Mutating an antibody Fv against a Bacteroidota toxin

Target, a toxin from Bacteroidota: MAKIRLSRKAIADLDGIWDYTVETWSEDQAVVYYRQIHTSILGLNRLPAFLEKKYEIIKPGLMGHKVGHHIIFYRKHRDGSIWVVRILHERMDYQRHLKATYGP

Starting Fv, with heavy and light chains each numbered sequentially: VH: EVQLVESGGGLVKPGGSLRLSCAASGYTDDWDFTHWVRQAPGKGLEWIGYIIIGIGKTHYNEKFKTRFTISVDKAKNSAYLQMNSLRAEDTAVYYCTRSRVGNRAFLYWGQGTLVTVSS VL: DIQMTQSPSSLSASVGDRVTITCRASEDISNKLAWYQQKPGKVPKLLIYDASSLQTGVPSRFSGTGSGTDYTLTISSLQPEDVATYFCQQTKTTPLTFGQGTKLEIK

Predicted complex (target, then binder):
């Protein structure tokens, strides 16, 4: 019933994180980090409120959760489903990247 | 414990193609590495590449990259090796194996499946 | 690619003998080395991982030592069932590579 879904851009973000981590560190470290992010995504529907950060300035209803050096940007729908919009590095310009996600 | 069973080996002519299967049963971990390794008769072992079942990421020995493709069907707990443009030197027993994150030693081995490439 | 060279290529020994097999990597592999036993007509079996860690269920007469580029497998007292070909494998980086094997026979 309640589902966690990733946007096409969030899937691409994960692929980029994998490629970067493999190139910079190793396949083993890429698995460890990818698993950490994947586990955090699966736990978003049970995330305590104090760990959810609101990014209302960027878009009404947008939430974020930090994992390692990345932030999982997501929205909650009325039916309890969660849509992961982007997974961006903590030092990126969120407005620029999330603006491209939502478009004109 | 994991049990691995290879299938799909046989006799094929040079230039032909063959698809091998590796079915897994017992405890499975989507984050483990599933490898293909081959052994020519009376010879040593040669690593072909891996796939991580849960995320579909692959890596290949450059020697095989253009002719061999590794894939997965998670619903069947199976990995596949597609071999194209086969040559006589590809004659070998082909094994699937498993290793865990942080240790590329091969703890679990299938029984192997024989591929013979001959005119 | 990291090349693995085993020595000797073959060896005959008597039951009860201490047997050593060596494996040399073309560069430092930081103890990321595995040893396998392959009995005639059988699939390889993991004996040792991380150079010196004995895999569960492997007899204690098997041991591994070494560091850097040089590694050794030792059988402290050879048994008849130890007739096999032994392979080392570096587990540090892809492509994963194996030694050419050491065939062990009983005199």
């Amino acid at each position: 019933m309640a589902k966690i879904r990733l946007s096409r851009k969030a899937i691409a973000d994960l692929d980029g994180i994998w490629d970067y981590t493999v190139e910079t560190w190793s396949e083993d470290q890429a698995v460890v980090y990818y698993r950490q992010i994947h586990t955090s995504i699966l736990g978003l529907n049970r995330l305590p409120a104090f760990l959810e950060k609101k990014y209302e300035i960027i878009k009404p209803g947008l939430m974020g959760h930090k994992v390692g050096h990345h932030i999982i940007f997501y929205r909650k729908h009325r039916d309890g489903s969660i849509w992961v919009v982007r997974i961006l590095h903590e030092r990126m310009d969120y407005q620029r990247h999330l603006k491209a996600t939502y478009g004109p | 414990e994991v049990q691995l069973v290879e299938s799909g080996g046989g006799l094929v002519k040079p230039g032909g193609s063959l698809r091998l299967s590796c079915a897994a049963s017992g405890y499975t971990d989507d984050w483990d590495f599933t490898h293909w390794v081959r052994q020519a008769p009376g010879k040593g072992l040669e690593w072909i590449g891996y796939i991580i079942i849960g995320i579909g990421k692959t890596h290949y020995n450059e020697k095989f990259k253009t002719r061999f493709t590794i894939s997965v069907d998670k619903a069947k707990n199976s990995a596949y090796l597609q071999m194209n443009s086969l040559r006589a030197e590809d004659t070998a027993v082909y094994y699937c194996t498993r290793s865990r994150v942080g240790n590329r030693a091969f703890l679990y081995w299938g029984q192997g499946t024989l591929v013979t490439v001959s005119s | 690619d990291i090349q693995m060279t085993q020595s000797p290529s073959s060896l005959s020994a008597s039951v009860g003998d201490r047997v050593t097999i060596t494996c040399r990597a073309s560069e430092d592999i930081s103890n990321k080395l595995a040893w396998y036993q392959q009995k005639p007509g059988k699939v390889p079996k993991l004996l040792i991982y991380d150079a010196s860690s004995l895999q569960t269920g492997v007899p204690s007469r098997f041991s591994g030592t070494g560091s850097g580029t040089d590694y050794t497998l030792t059988i402290s007292s050879l048994q008849p069932e130890d007739v096999a070909t032994y392979f080392c494998q570096q587990t540090k980086t892809t492509p994963l590579t194996f030694g050419q094997g050491t065939k062990l026979e009983i005199k």

All structures and binding effects described here come from computation, so none should be taken as a laboratory result.

1. The first variant combines heavy p.Ile52Val with light p.Thr94Phe. Heavy Ile52, in CDR-H2, rests against target Trp18, while light Thr94, in CDR-L3, only grazes target Glu27. The pair is predicted to bind more tightly than the starting design and becomes the running best. Light Phe94 now packs against target Glu27, heavy Val52 just brushes target Trp18 and Val31, and the salt bridge from heavy Asp29 to target Arg35 is lost. The ring may cover the glutamate's aliphatic stem better than threonine can, but neither mutation can be credited separately.

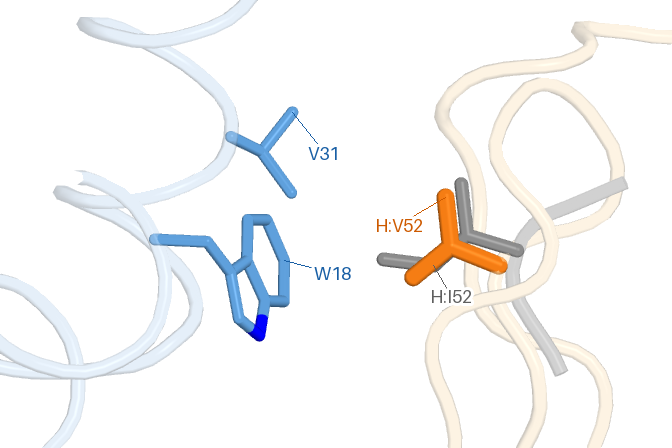
Heavy p.Ile52Val with target Trp18 and Val31; in the close-ups, old side chains are gray, new ones orange and target residues blue. In every panel, a dashed line is a polar contact in that particular model; only those that persist from model to model count as bonds in the text.

2. Heavy p.Phe33Asp replaces a CDR-H1 ring that lies against target Glu27 and Val31. Predicted affinity decreases sharply relative to the running best, and the variant cannot be placed reliably on the toxin. A likely explanation is that aspartate removes the nonpolar cover over target Val31 while bringing a negative charge close to target Glu27 and Asp28.

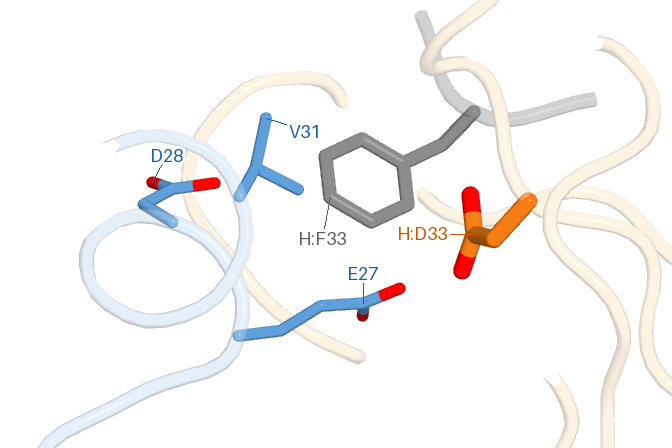
Heavy p.Phe33Asp with target Glu27, Asp28 and Val31.

3. Heavy p.Phe33Met exchanges the same ring, with its contacts to target Glu27 and Val31, for a flexible, nonpolar side chain. This is expected to be a much weaker binder, again without a dependable bound structure. Since methionine is uncharged, repulsion cannot be the whole story at this position. The flat, rigid shape of the ring probably matters too.

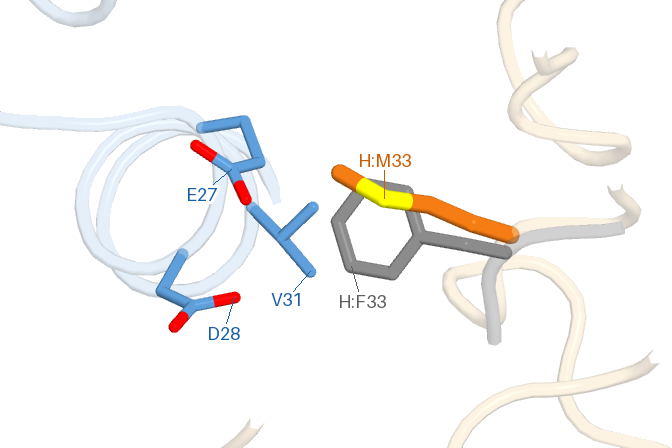
Heavy p.Phe33Met, laid onto the earlier design's pose, with target Glu27, Asp28 and Val31.

4. Heavy p.Gly102Ala adds a methyl group in CDR-H3, where the glycine backbone hydrogen-bonds to target Asp28. The variant is predicted to bind more weakly. Heavy Ala102 makes only marginal contact with target Asp28 and the hydrogen bond is gone, although heavy Asp29 regains its salt bridge to target Arg35. Glycine can approach a partner closely and adopt backbone angles that other residues find costly, and either property could be needed here.

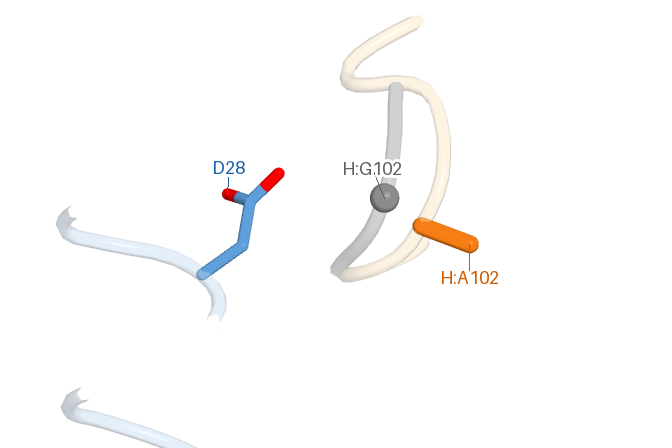
Heavy p.Gly102Ala with target Asp28.

5. Heavy p.Arg100Asp reverses the charge of a CDR-H3 residue that has no persistent contact with the toxin. The mutation is expected to reduce affinity. The aspartate makes no lasting contact either, so the contacts do not explain the loss. It might disturb the loop's shape, or make the loop less attractive to the acidic patch at target Glu27 and Asp28.

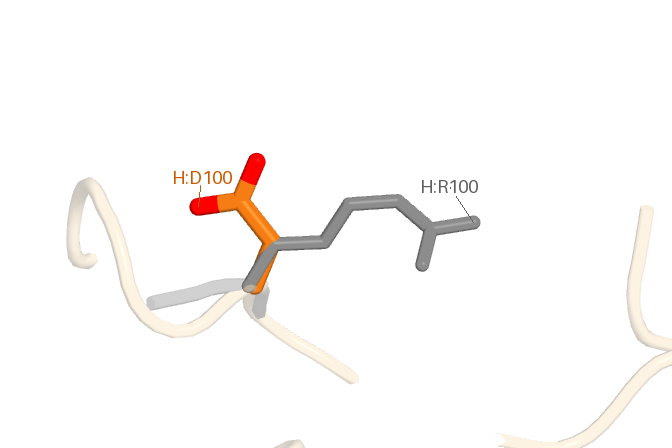
Heavy p.Arg100Asp, with the old binder laid onto the new pose and no target residue near enough to draw.

6. Heavy p.Asp30Glu/p.Val52Ile lengthens an acidic CDR-H1 side chain and restores the original isoleucine in CDR-H2. Heavy Asp30 has no stable target contact, and heavy Val52 skims target Trp18 and Val31. Predicted affinity is about the same, so the running best stands. Heavy Glu30 also stays unengaged, while heavy Ile52 packs against target Trp18 again. Either branched residue seems acceptable at heavy 52. That hints that light Phe94 drove the first variant's gain, though the accompanying change at heavy 30 prevents a clean comparison.

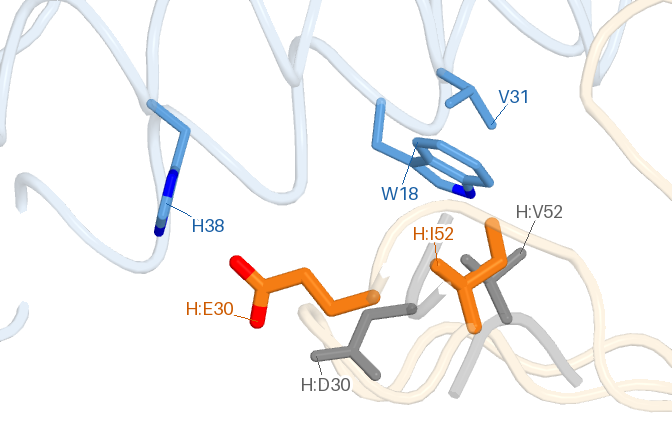
Heavy p.Asp30Glu/p.Val52Ile with target Trp18, Val31 and His38.

7. Heavy p.Phe33Tyr adds a hydroxyl to the ring that sits on target Glu27 and Val31. It is predicted to be tolerated, with no clear gain, and is not carried forward. The Fv shifts, and heavy Tyr33 now packs against target Trp18 and Glu27 and hydrogen-bonds to the latter. Target Trp18 also gains packing from heavy Trp31 and Val52 and a hydrogen bond from heavy Tyr50. In exchange, heavy Trp31 leaves target His38, heavy Tyr50 stops packing against target Glu27, and heavy Lys57 loses its salt bridge to target Asp15. These changes appear to cancel. Set beside aspartate and methionine, tyrosine suggests that this position needs an aromatic ring.

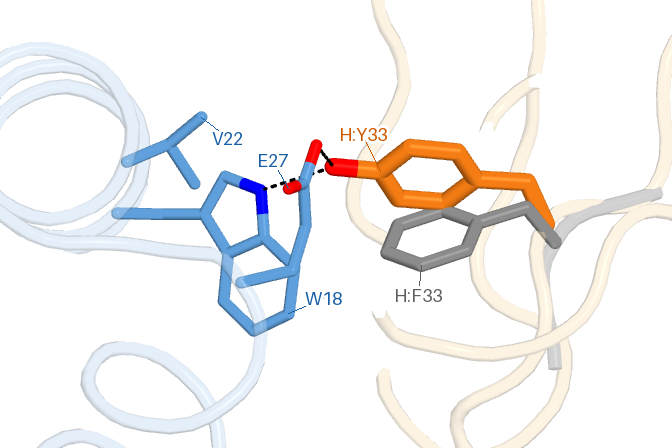
Heavy p.Phe33Tyr, with the old binder laid onto the new pose, and target Trp18, Val22 and Glu27.

8. Heavy p.Gly102Ser puts a small polar side chain on the residue whose backbone bonds to target Asp28. The result is expected to be a weaker binder. Like alanine, serine loses the hydrogen bond and only brushes target Asp28, while the bridge from heavy Asp29 to target Arg35 returns. The hydroxyl supplies no replacement bond, which suggests that the problem is having a side chain here at all.

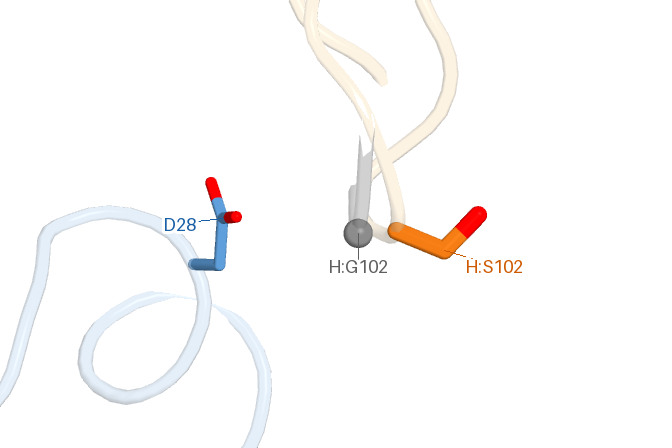
Heavy p.Gly102Ser with target Asp28.

9. Heavy p.Gly102Tyr places a large aromatic group at that same backbone contact with target Asp28. The mutation is predicted to be severely damaging, and no trustworthy binding arrangement emerges. Small side chains carry a cost here and a large one carries far more, as would be expected if the loop has very little room.

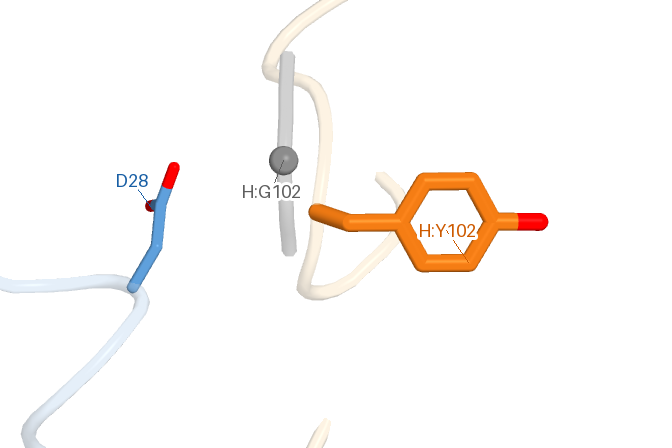
Heavy p.Gly102Tyr with target Asp28.

10. Heavy p.Val52Ala/p.Val101Gly trims two valines. Heavy Val52 lightly touches target Trp18 and Val31, and heavy Val101, in CDR-H3, sits against target Asp28 and Val31. Predicted affinity falls steeply, and the complex becomes too uncertain to assign contacts. Both mutations remove nonpolar surface around target Val31, and the glycine may also loosen CDR-H3. Heavy Val101 has more contact to lose, but this variant cannot apportion the blame.

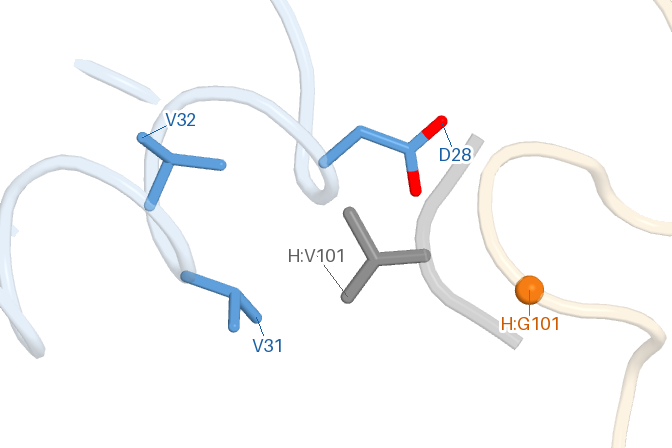
Heavy p.Val101Gly, laid onto the earlier design's pose, with target Asp28, Val31 and Val32.

11. Light p.Phe94Met swaps out the ring that rests on target Glu27. The variant is predicted to bind about as tightly as the running best, which keeps its phenylalanine. Methionine packs against the same glutamate. Unlike heavy 33, this position seems to need only a nonpolar side chain with enough reach, whether aromatic or not.

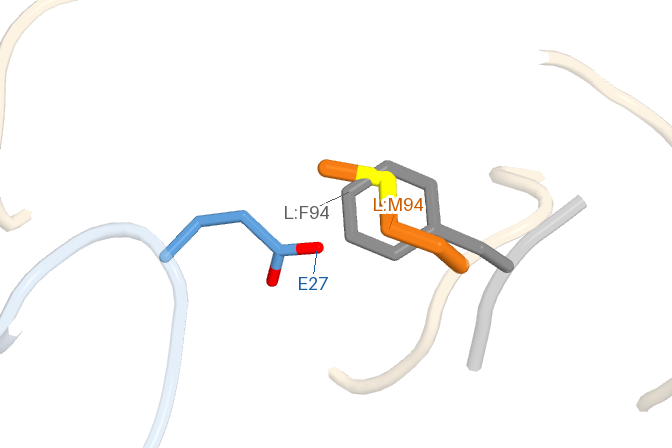
Light p.Phe94Met with target Glu27.

12. Heavy p.Trp31Phe/p.Ile55Trp shrinks one hydrophobic residue and enlarges another. Heavy Trp31, in CDR-H1, lies along a target helix across Val31, Tyr34, Arg35 and His38, while heavy Ile55, in CDR-H2, contacts target Trp18 and Tyr34. Together the mutations are expected to reduce affinity greatly, leaving no credible model of the complex. Phenylalanine may be too small to span the helical surface, and tryptophan may crowd the target's aromatic residues. Either or both could be responsible.

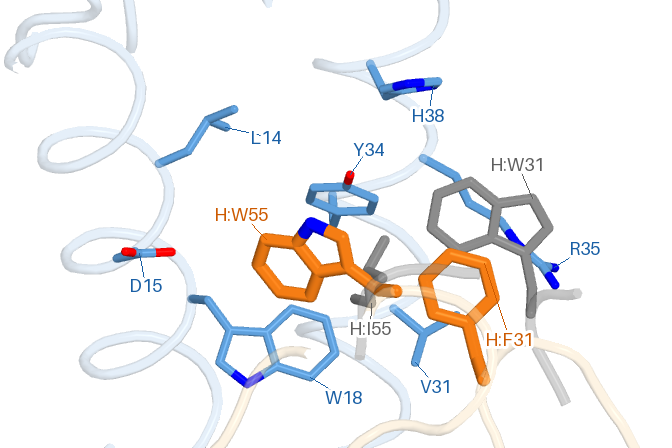
Heavy p.Trp31Phe/p.Ile55Trp with target Leu14, Asp15, Trp18, Val31, Tyr34, Arg35 and His38.

13. Heavy p.Phe33Arg puts a positive charge in place of the ring that contacts target Glu27 and Val31. The variant is predicted to bind far more weakly, and its position on the toxin is unresolved. Arginine could in principle pair with the nearby acids, but that apparently cannot replace ring packing. Of the residues tried here, only phenylalanine and tyrosine sustain the predicted binding.

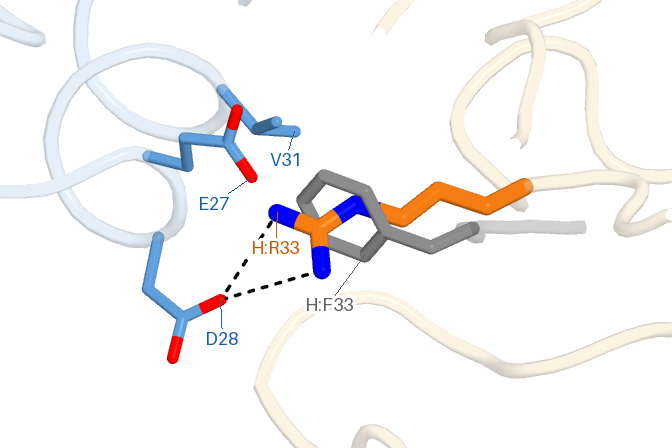
Heavy p.Phe33Arg with target Glu27, Asp28 and Val31.

14. Heavy p.Lys57Leu/p.Val101Arg removes a positive charge from CDR-H2 and adds one to CDR-H3. Heavy Lys57 forms a salt bridge with target Asp15 and leans on target Trp18, while heavy Val101 contacts target Asp28 and Val31. The combination is predicted to be highly damaging, with no convincing bound orientation. Leucine cannot make the salt bridge, and arginine may be too long and polar for the valine's place. Their separate effects remain unknown.

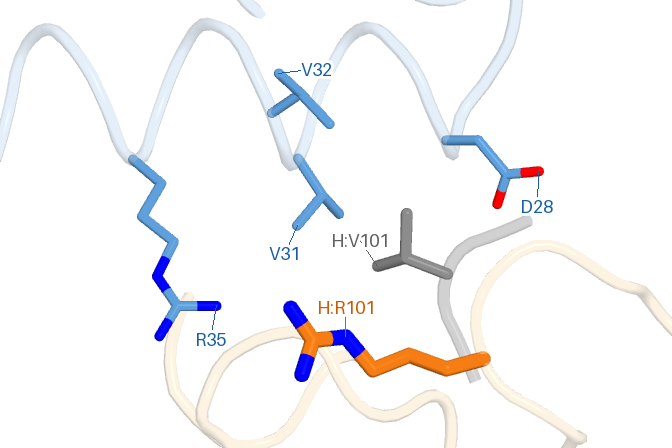
Heavy p.Val101Arg, laid onto the earlier design's pose, with target Asp28, Val31, Val32 and Arg35.

15. Heavy p.Arg100Lys keeps the positive charge at a position where arginine has no consistent target contact. It is expected to enhance affinity, and this variant becomes the running best. Lysine has no consistent contact either, so the cause is not visible at the interface. Both basic residues fare better than aspartate, which fits a preference for positive charge. Lysine's edge over arginine might come from how it fits within the loop.

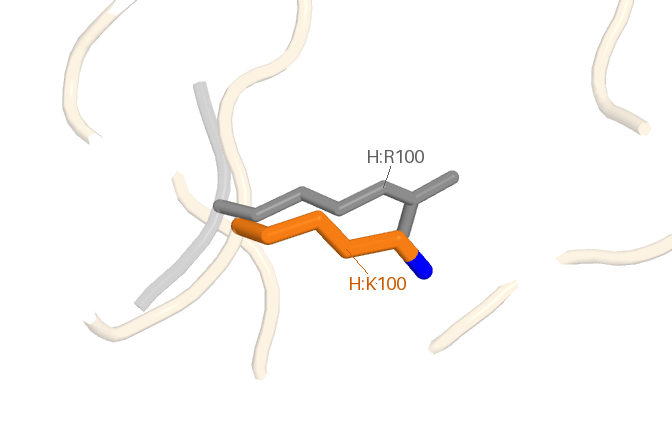
Heavy p.Arg100Lys, with no target residue close enough to be shown.

16. Heavy p.Val52Pro changes the CDR-H2 residue that grazes target Trp18 and Val31. Against the new running best, this is expected to be a far weaker binder, and its docking is unreliable. So slight a contact seems unlikely to account for so large a loss. Proline restricts the backbone and lacks an amide hydrogen, so it may distort the loop carrying heavy Ile55 and Lys57 in a way that valine and isoleucine do not.

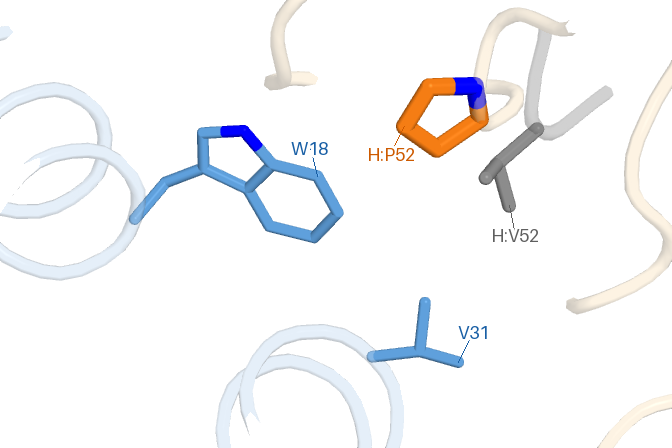
Heavy p.Val52Pro with target Trp18 and Val31.

17. Heavy p.Gly54Ala adds a methyl group in CDR-H2, where the glycine makes no lasting contact with the toxin. The mutation is predicted to be advantageous and joins the running best. Alanine does not engage the target itself, but heavy Asp29 recovers its salt bridge to target Arg35, and heavy Phe33 extends its packing to target Asp28. Alanine may steady the loop and so help seat its neighbours. Unlike heavy Gly102, this glycine has no hydrogen bond to the target to lose.

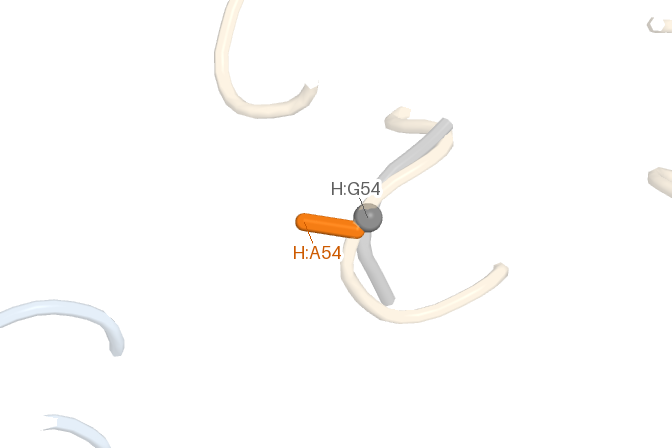
Heavy p.Gly54Ala, with no target residue within drawing range.

18. Heavy p.Val101Lys introduces a long, basic side chain where valine nestles against target Asp28 and Val31. Predicted affinity decreases greatly. Lysine does form a salt bridge with target Asp28, but it gives up the valine's packing and the Fv moves. Heavy Phe33 leaves target Asp28 and picks up target Trp18 and Val22, and heavy Val52 also settles against target Trp18. Meanwhile, heavy Asp29 loses target Arg35 and heavy Trp31 loses target His38. A compact nonpolar fit seems to be worth more here than an ion pair, consistent with the paired variants that carried glycine or arginine at this position.

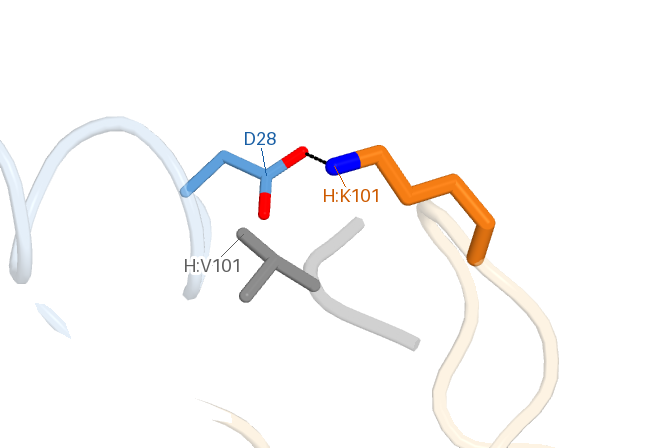
Heavy p.Val101Lys, with the old binder laid onto the new pose, and target Asp28.

The best design overall is variant 17, carrying heavy p.Ile52Val/p.Gly54Ala/p.Arg100Lys and light p.Thr94Phe. It is predicted to bind much more tightly than the starting Fv, and its interface is modelled with confidence.

Final sequence: VH: EVQLVESGGGLVKPGGSLRLSCAASGYTDDWDFTHWVRQAPGKGLEWIGYIVIAIGKTHYNEKFKTRFTISVDKAKNSAYLQMNSLRAEDTAVYYCTRSKVGNRAFLYWGQGTLVTVSS VL: DIQMTQSPSSLSASVGDRVTITCRASEDISNKLAWYQQKPGKVPKLLIYDASSLQTGVPSRFSGTGSGTDYTLTISSLQPEDVATYFCQQTKTFPLTFGQGTKLEIK

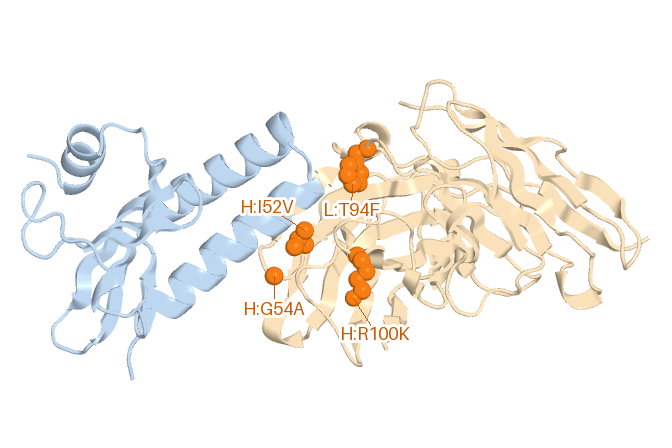
The whole final complex, with the target pale blue, the binder pale orange and side chains that differ from the start as orange spheres.

The predictions favor a binder that covers the toxin's helical surface with well-fitted nonpolar side chains. That means an aromatic ring at heavy 33 and a compact valine at heavy 101, both over target Val31. The best design also keeps heavy Trp31 along target Val31, Tyr34, Arg35 and His38, and heavy Ile55 against target Trp18 and Tyr34, though these were only changed together. Valine or isoleucine suits heavy 52, and phenylalanine or methionine suits light 94, beside target Glu27.

Polar contacts surround this packing. Target Asp28 takes a backbone hydrogen bond from heavy Gly102 and a salt bridge from heavy Arg104, and target Glu27 takes hydrogen bonds from heavy Tyr50 and His59. Heavy Lys57 pairs with target Asp15 and heavy Asp29 with target Arg35, although that last bridge does not consistently track predicted affinity. Away from direct contact, the predictions favor lysine at heavy 100 and alanine at heavy 54. They argue against nonaromatic residues at heavy 33, side chains at heavy 102, proline at heavy 52, aspartate at heavy 100, and trading the packing at heavy 101 for a charge.